# Designing a nanobody against an L-PSP family protein

The target is an endoribonuclease L-PSP family protein from Asticcacaulis biprosthecium.

Target sequence: MLFVSGQVPQEGDVIPPDYEGQYRLAWKNVERQLHAAGMSFDNLVKATIYLSDRSLIAQSKGLRASILGERTPAITIVIVGIYDERWLLEIEAVAAA

Starting nanobody, numbered sequentially along the chain: EVQLVESGGGLVQPGGSLRLSCAASGRTDGIYAGGWYRQAPGKGRELVAGIYLKDGSTGYADSVKGRFTISRDNAKNTLYLQMNSLRPEDTAVYYCAFYAKRRRGGTLKITPYWGQGTLVTVSS

Predicted complex (target, then binder):
Amino acid sequence: MLFVSGQVPQEGDVIPPDYEGQYRLAWKNVERQLHAAGMSFDNLVKATIYLSDRSLIAQSKGLRASILGERTPAITIVIVGIYDERWLLEIEAVAAA
Amino acid sequence: EVQLVESGGGLVQPGGSLRLSCAASGRTDGIYAGGWYRQAPGKGRELVAGIYLKDGSTGYADSVKGRFTISRDNAKNTLYLQMNSLRPEDTAVYYCAFYAKRRRGGTLKITPYWGQGTLVTVSS
Repeated sequence: MLFVSGQVPQEGDVIPPDYEGQYRLAWKNVERQLHAAGMSFDNLVKATIYLSDRSLIAQSKGLRASILGERTPAITIVIVGIYDERWLLEIEAVAAA
Repeated sequence: EVQLVESGGGLVQPGGSLRLSCAASGRTDGIYAGGWYRQAPGKGRELVAGIYLKDGSTGYADSVKGRFTISRDNAKNTLYLQMNSLRPEDTAVYYCAFYAKRRRGGTLKITPYWGQGTLVTVSS
């Protein structure tokens, strides 16, 4: 069982200024952790998506499906303050082989 | 409405330099970040460099680190991209963008504003 700690929408010094860019990068960072453990999104069983503002829910339409396809992990979305104000979301996950 | 005027593109030899600029006008309240993106033929648009206006923090794609510098002139609402040591793979249409956060009726809207693009061609 793999526990993926919160992945932020940052790579090196880059934080995409747009929400879609951040959304895709945060998921890419989750995928990198899965790959490092010999897993893929096929092994994803749960994700918690932390959003910095409720209004971002509407702006997420279709993005998760475009990344996960037909996969159906358990999803929780929580609206919270995230400690870097530039980050619009953070994703933690659980995977199993 | 925010209107963006891009300039500075053109044809340059490998190893050369160009400076792109992007001036924003109109309703500029709420602008919190800007960036330069590029799109080569047949490829998706990719972020090249970004800047957050509150603290001045910047970030660069790995392919341009050390060669490109993003900067701003807040008094003129202008974003710049200094491109040095240009390579043929840098050939693309370059787009500037500004991003605004505005709250209306309790709803936060994040709105992108895009320039029309400026072509940079790096060729012998």

All structures and binding effects here are model predictions, and experiments might show something different.

## Step 1

Problem: In the binder, CDR2's Y52 rests against target I15 and R86 and hydrogen-bonds to the P16 backbone. In CDR3, T107 grazes target S55, while L108 contacts D53 and bonds to S55 through its backbone. What does Y52G + T107I + L108I do?

Solution: It is predicted to weaken binding greatly, leaving no reliable pose. Losing the ring at 52 is a plausible cause, but the three changes cannot be separated. The starting sequence remains the working design.

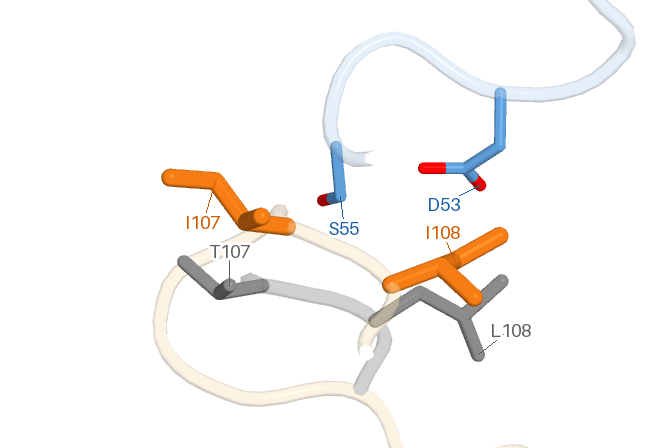
L108I and T107I, laid onto the earlier pose near target D53 and S55, with old side chains gray, new ones orange and target residues blue. These views use one predicted model apiece and draw its polar contacts as dashes; some don't hold up in repeat predictions, and the text doesn't count them.

## Step 2

Problem: Binder S57, in CDR2, hydrogen-bonds to target R86. How does the much larger side chain of S57Y fare?

Solution: It comes out ahead in the prediction and becomes the working design. Y57 lies against target D13, I15 and R86 and hydrogen-bonds to Q10 and the D13 backbone. Salt bridges also appear from binder D55 to target R86 and from binder K65 to target D13. Tyrosine probably suits this site by adding a broad contact surface while still offering a hydroxyl.

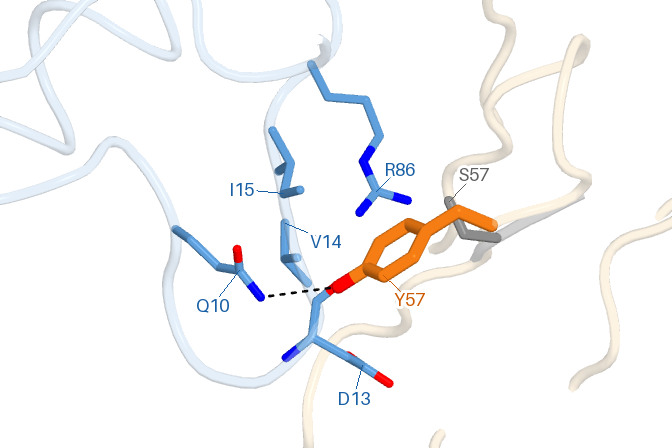
S57Y beside target Q10, D13, V14, I15 and R86.

## Step 3

Problem: Binder Y57 now reaches target Q10, D13, I15 and R86, and nearby G59 only brushes D13 and V14. What follows from Y57I + G59D?

Solution: The pair falls far behind in the prediction, with no dependable placement on the target. Isoleucine cannot make tyrosine's side-chain hydrogen bonds, and aspartate may bring negative charge close to target D13. Either could be responsible.

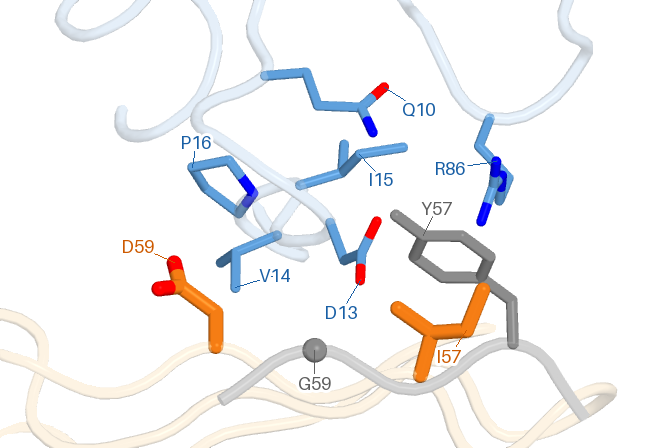
Y57I and G59D near target Q10, D13, V14, I15, P16 and R86.

## Step 4

Problem: In the working design, binder Y52 contacts target I15 and R86 and hydrogen-bonds to Q22 and the backbone of I15 and P16. What happens when Y52F removes its hydroxyl?

Solution: Predicted binding is about the same, and the working design keeps Y52. F52 loses the hydrogen bonds but still sits against target I15 and R86, suggesting that the ring does most of the useful work.

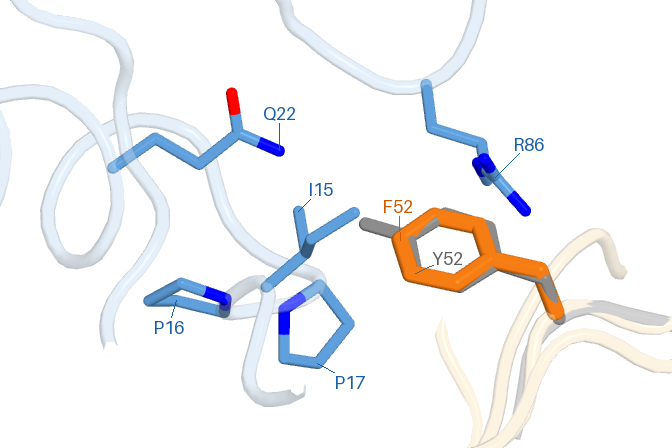
Y52F among target I15, P16, P17, Q22 and R86.

## Step 5

Problem: Binder A100, in CDR3, makes no lasting contact with the target. Does adding a hydroxyl through A100S matter?

Solution: The prediction is essentially unchanged, and the change is not kept. Serine finds no target partner either, which probably explains the indifference.

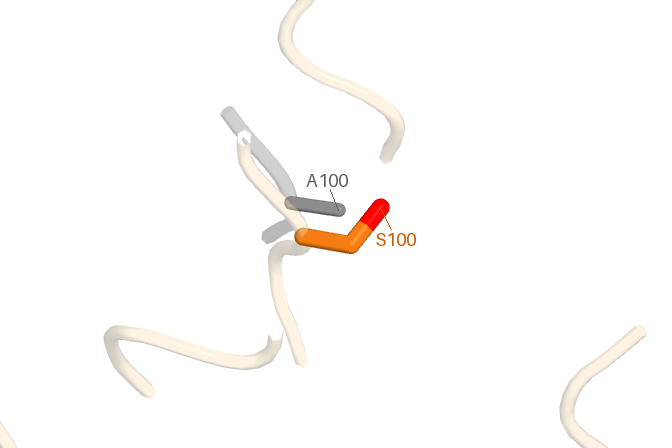
A100S, with no target residue close enough to draw.

## Step 6

Problem: Binder G59 lightly touches target D13 and V14, while R103 in CDR3 forms a salt bridge with target D53. What is the effect of G59D + R103F?

Solution: Binding is predicted to weaken sharply, and the pose becomes uncertain. Phenylalanine cannot replace the salt bridge, and D59 may again be repelled by target D13. G59D has only appeared alongside other changes, so its share is unknown.

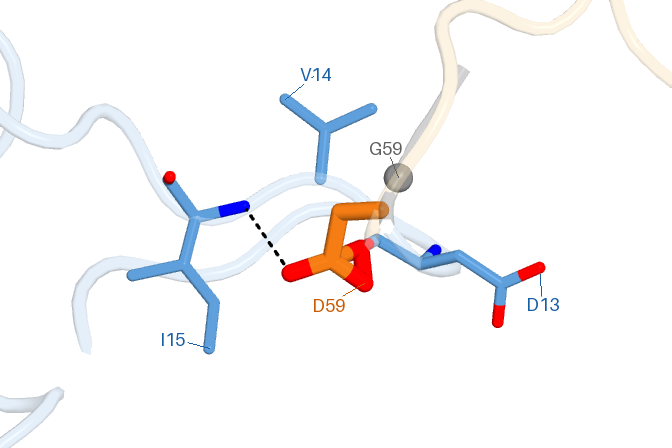
G59D beside target D13, V14 and I15.

## Step 7

Problem: Binder Y57 meets target Q10, D13, I15 and R86, and CDR3's Y99 leans on target P17 and D18. Where does Y57V + Y99R leave the design?

Solution: It comes out far behind in the prediction, without a trustworthy pose. Arginine might in principle pair with target D18, but both changes remove an aromatic ring from the interface, and either loss could be costly.

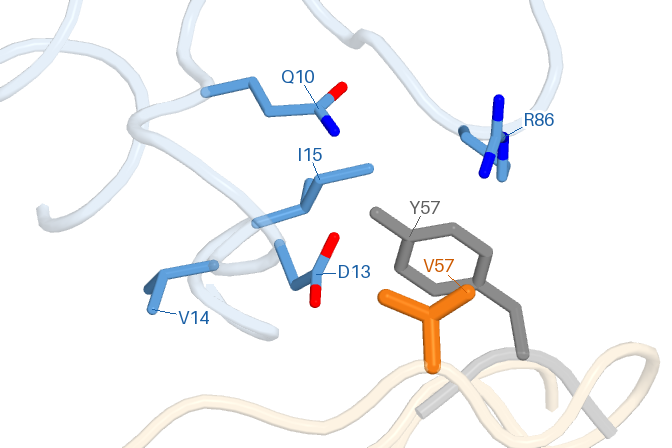
Y57V near target Q10, D13, V14, I15 and R86.

## Step 8

Problem: Binder Y57 hydrogen-bonds to target Q10 and D13 and covers I15 and R86. What does Y57I do on its own?

Solution: This single change is predicted to weaken binding severely, and no convincing complex forms. It would therefore be enough to account for step 3. A short, branched hydrocarbon apparently cannot stand in for tyrosine's reach and hydroxyl.

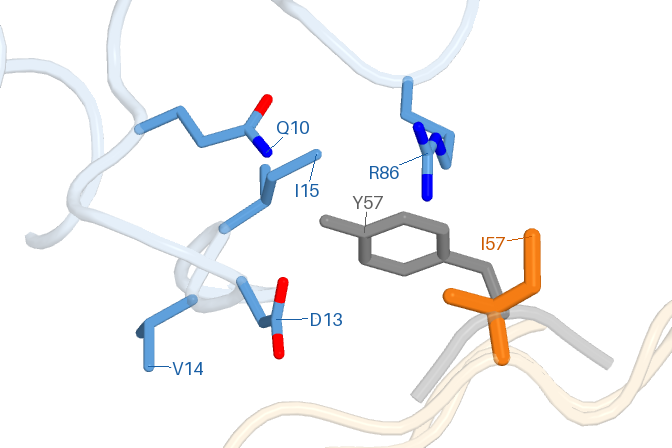
Y57I alone, facing target Q10, D13, V14, I15 and R86.

## Step 9

Problem: In the binder's CDR3, T107 skims target S55, L108 contacts D53 and bonds through its backbone to S55 and Q59, and I110 rests on target L88. How does T107K + L108W + I110V compare?

Solution: The variant lands far behind in the prediction and cannot be placed reliably. Tryptophan may be too bulky, or valine too short to reach target L88, but no change is isolated.

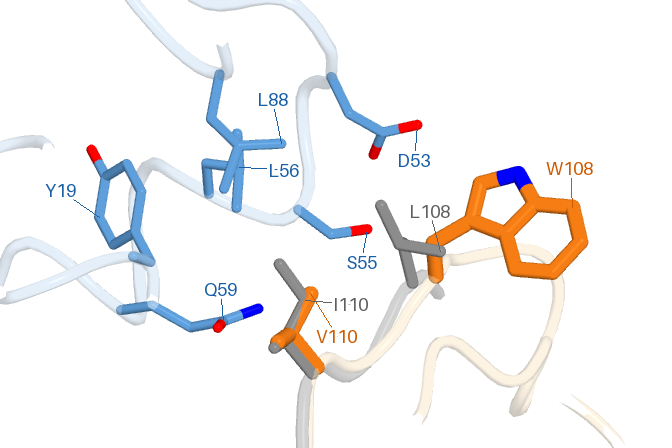
I110V and L108W, laid onto the earlier pose near target Y19, D53, S55, L56, Q59 and L88.

## Step 10

Problem: The target residues touching binder Y57 include positive R86 and negative D13. How does Y57D fare between them?

Solution: Predicted binding weakens greatly, with no settled pose. Any attraction to target R86 seems insufficient to offset the lost ring contacts and possible repulsion from D13.

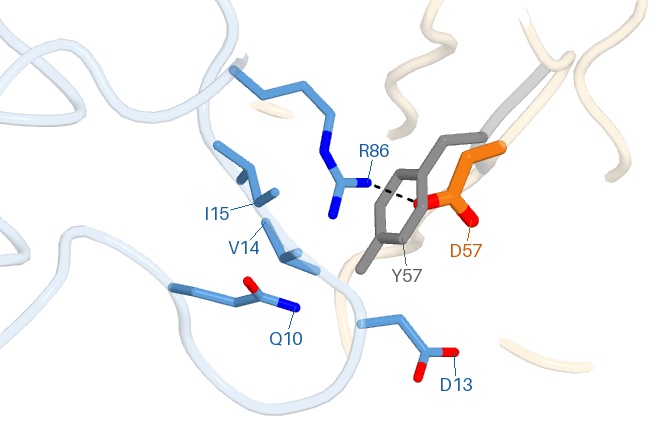
Y57D near target Q10, D13, V14, I15 and R86.

## Step 11

Problem: Binder G30 in CDR1 and T111 in CDR3 have no regular target partners, while Y57 touches target Q10, D13, I15 and R86. What comes of G30S + Y57A + T111N?

Solution: The trio comes out far behind in the prediction and yields no credible pose. Y57A is the likeliest cause, since alanine offers neither tyrosine's ring nor the hydroxyl that even the original serine had, though the other changes may contribute.

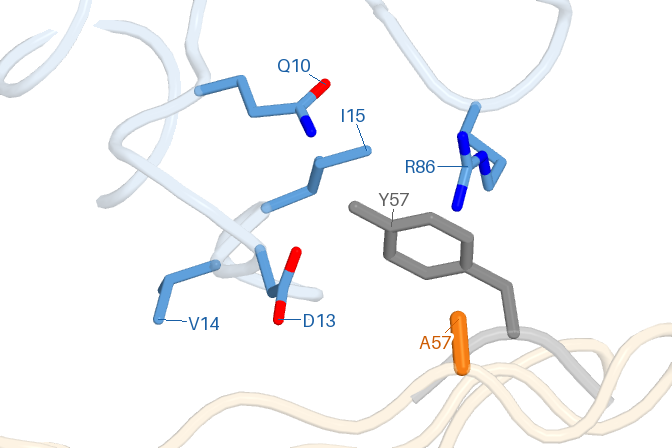
Y57A near target Q10, D13, V14, I15 and R86.

## Step 12

Problem: Binder Y52 contacts target I15 and R86 and hydrogen-bonds to I15, P16 and Q22. P112, in CDR3, has no stable target contact. What does Y52F + P112G do?

Solution: The pair is predicted to strengthen binding, and both changes enter the working design. F52 keeps the ring contacts, G112 stays clear of the target, and binder A33 and L47 now press on target P17. Because Y52F alone was neutral, the gain seems to need P112G, by itself or in combination. Replacing rigid proline with flexible glycine may let CDR3 settle differently.

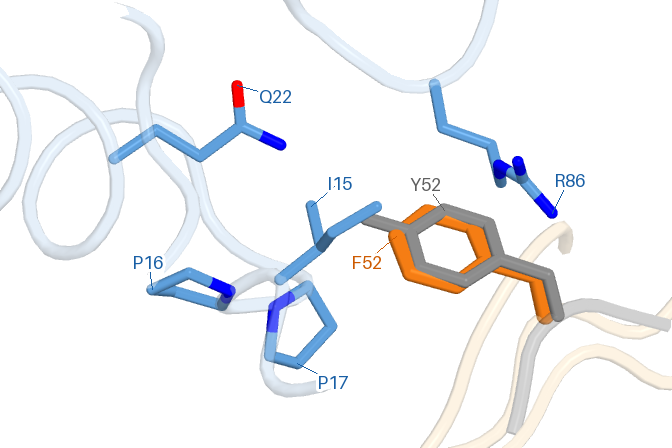
Y52F among target I15, P16, P17, Q22 and R86.

## Step 13

Problem: Binder Y32, in CDR1, hydrogen-bonds to the backbone of target P17. Binder D55 pairs with target R86, and Y99 lies against P17 and D18. What is the result of Y32E + D55L + Y99F?

Solution: A large weakening of binding is predicted. F99 preserves its contacts, but E32 and L55 lose theirs, and binder Y57 lets go of target Q10 and D13. New contacts from binder Y37, L47 and I110 to target D18, P16 and L56, respectively, do not compensate. The lost polar links are the probable cause.

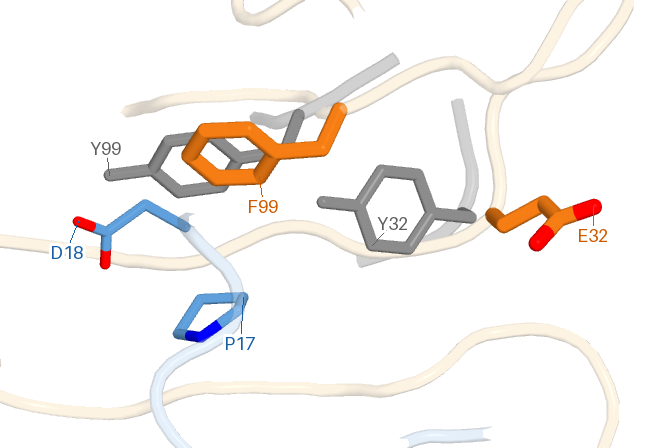
Y99F and Y32E beside target P17 and D18.

## Step 14

Problem: Binder G34, in CDR1, just reaches target P17, and T111 has no consistent partner. Does G34M + T111K shift the prediction?

Solution: It comes out behind and is dropped. Neither new side chain holds a target contact, although binder Y37 gains one with target P17. The contacts do not explain this loss.

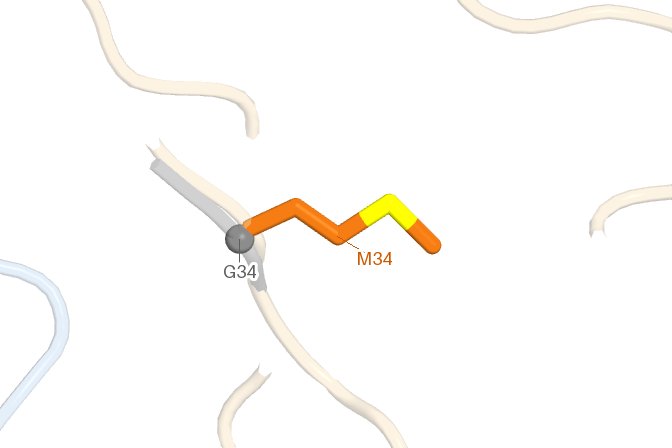
G34M, with no target residue near enough to show.

## Step 15

Problem: Binder G50, in CDR2, has no steady partner. Binder Y99 touches target P17 and D18, and L108 contacts D53 while its backbone bonds to S55 and Q59. How does G50V + Y99H + L108F fare?

Solution: It comes out ahead in the prediction and becomes the working design. V50 now meets target P17, while binder A33 and L47 leave it and L47 contacts target V14. H99 retains the tyrosine's partners, and F108 adds contact with S55 while keeping the backbone bonds. Closer filling of the interface may explain the gain, but the credit belongs to the set.

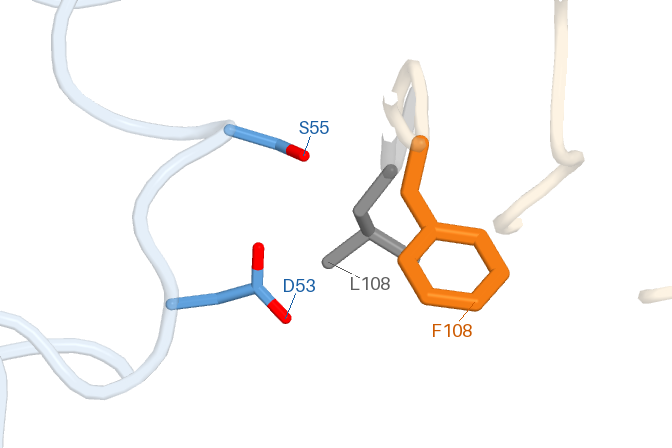
L108F against target D53 and S55.

## Step 16

Problem: Binder K54, in CDR2, forms a salt bridge with target E85. Binder Y57 bonds to target Q10 and D13, and I110 sits against L88. What does K54R + Y57W + I110Q do?

Solution: It is predicted to weaken binding substantially. R54 keeps the salt bridge. W57 still covers target D13, I15 and R86 but loses the hydrogen bonds, and Q110 leaves L88 for D18. Binder H99 loses target D18 and F108 its bond to S55, although binder Y60 gains a backbone bond with target D13. The missing hydroxyl at 57 and the lost nonpolar contact at 110 are both plausible causes.

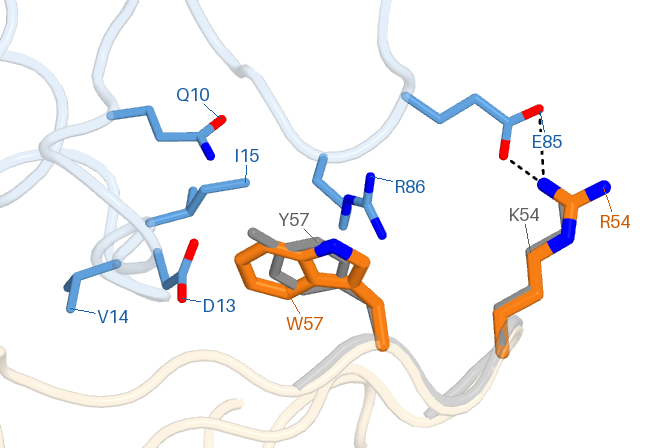
Y57W and K54R near target Q10, D13, V14, I15, E85 and R86.

## Step 17

Problem: Binder A33, in CDR1, grazes target P17, K54 pairs with target E85, and G59 brushes D13 and V14. What follows from A33W + K54Y + G59H?

Solution: The variant finishes far behind in the prediction, with no reliable pose. Large rings at two small positions may crowd the interface, and tyrosine cannot supply the charge that pairs with target E85. Their separate effects are unknown.

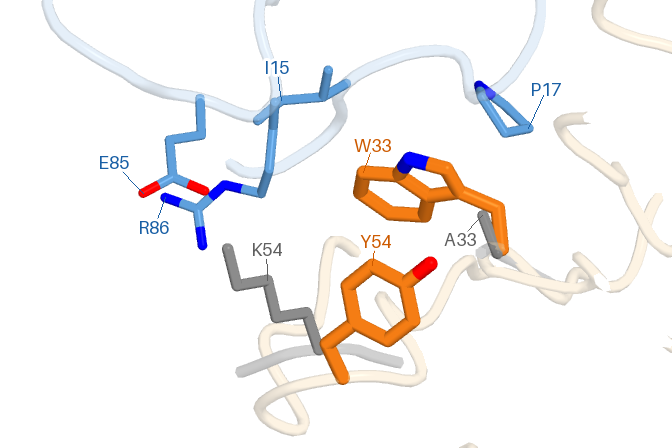
A33W and K54Y, laid onto the earlier pose near target I15, P17, E85 and R86.

## The resulting design

The best design is the one from step 15, carrying G50V + Y52F + S57Y + Y99H + L108F + P112G. It comes out far ahead of the start in the prediction, with a confidently modelled interface.

Final sequence: EVQLVESGGGLVQPGGSLRLSCAASGRTDGIYAGGWYRQAPGKGRELVAVIFLKDGYTGYADSVKGRFTISRDNAKNTLYLQMNSLRPEDTAVYYCAFHAKRRRGGTFKITGYWGQGTLVTVSS

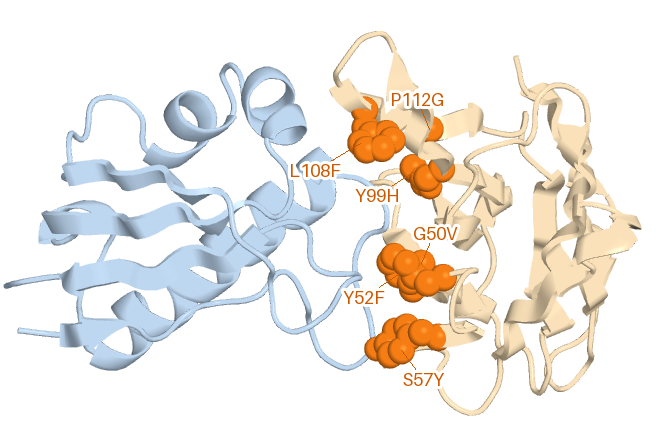
The whole final complex, with the target pale blue, the binder pale orange and the side chains that differ from the start as orange spheres.

## What this target wants

The predictions most clearly favor tyrosine at binder position 57, with a ring against target D13, I15 and R86 and hydrogen bonds to Q10 and D13. Isoleucine and aspartate each do far worse there, as do combinations containing valine, alanine or tryptophan. Position 52 appears to want a ring against target I15 and R86, with the hydroxyl optional.

Around this center, the favored design matches the target's charges, pairing binder K54 with E85, D55 with R86 and K65 with D13. Target P17 takes a backbone hydrogen bond from binder Y32 and contacts from V50 and the ring of H99, while binder L47 meets target V14. In CDR3, the predictions favor F108 against target D53 and S55, nonpolar I110 against target L88, and glycine at 112, although none is tested alone.

The predictions argue against giving up the hydrogen bonds of Y32 and Y57 or the salt bridges. On weaker evidence from combined changes, they also disfavor bulky side chains at binder positions 33, 34 and 59, and negative charge at 59 beside target D13.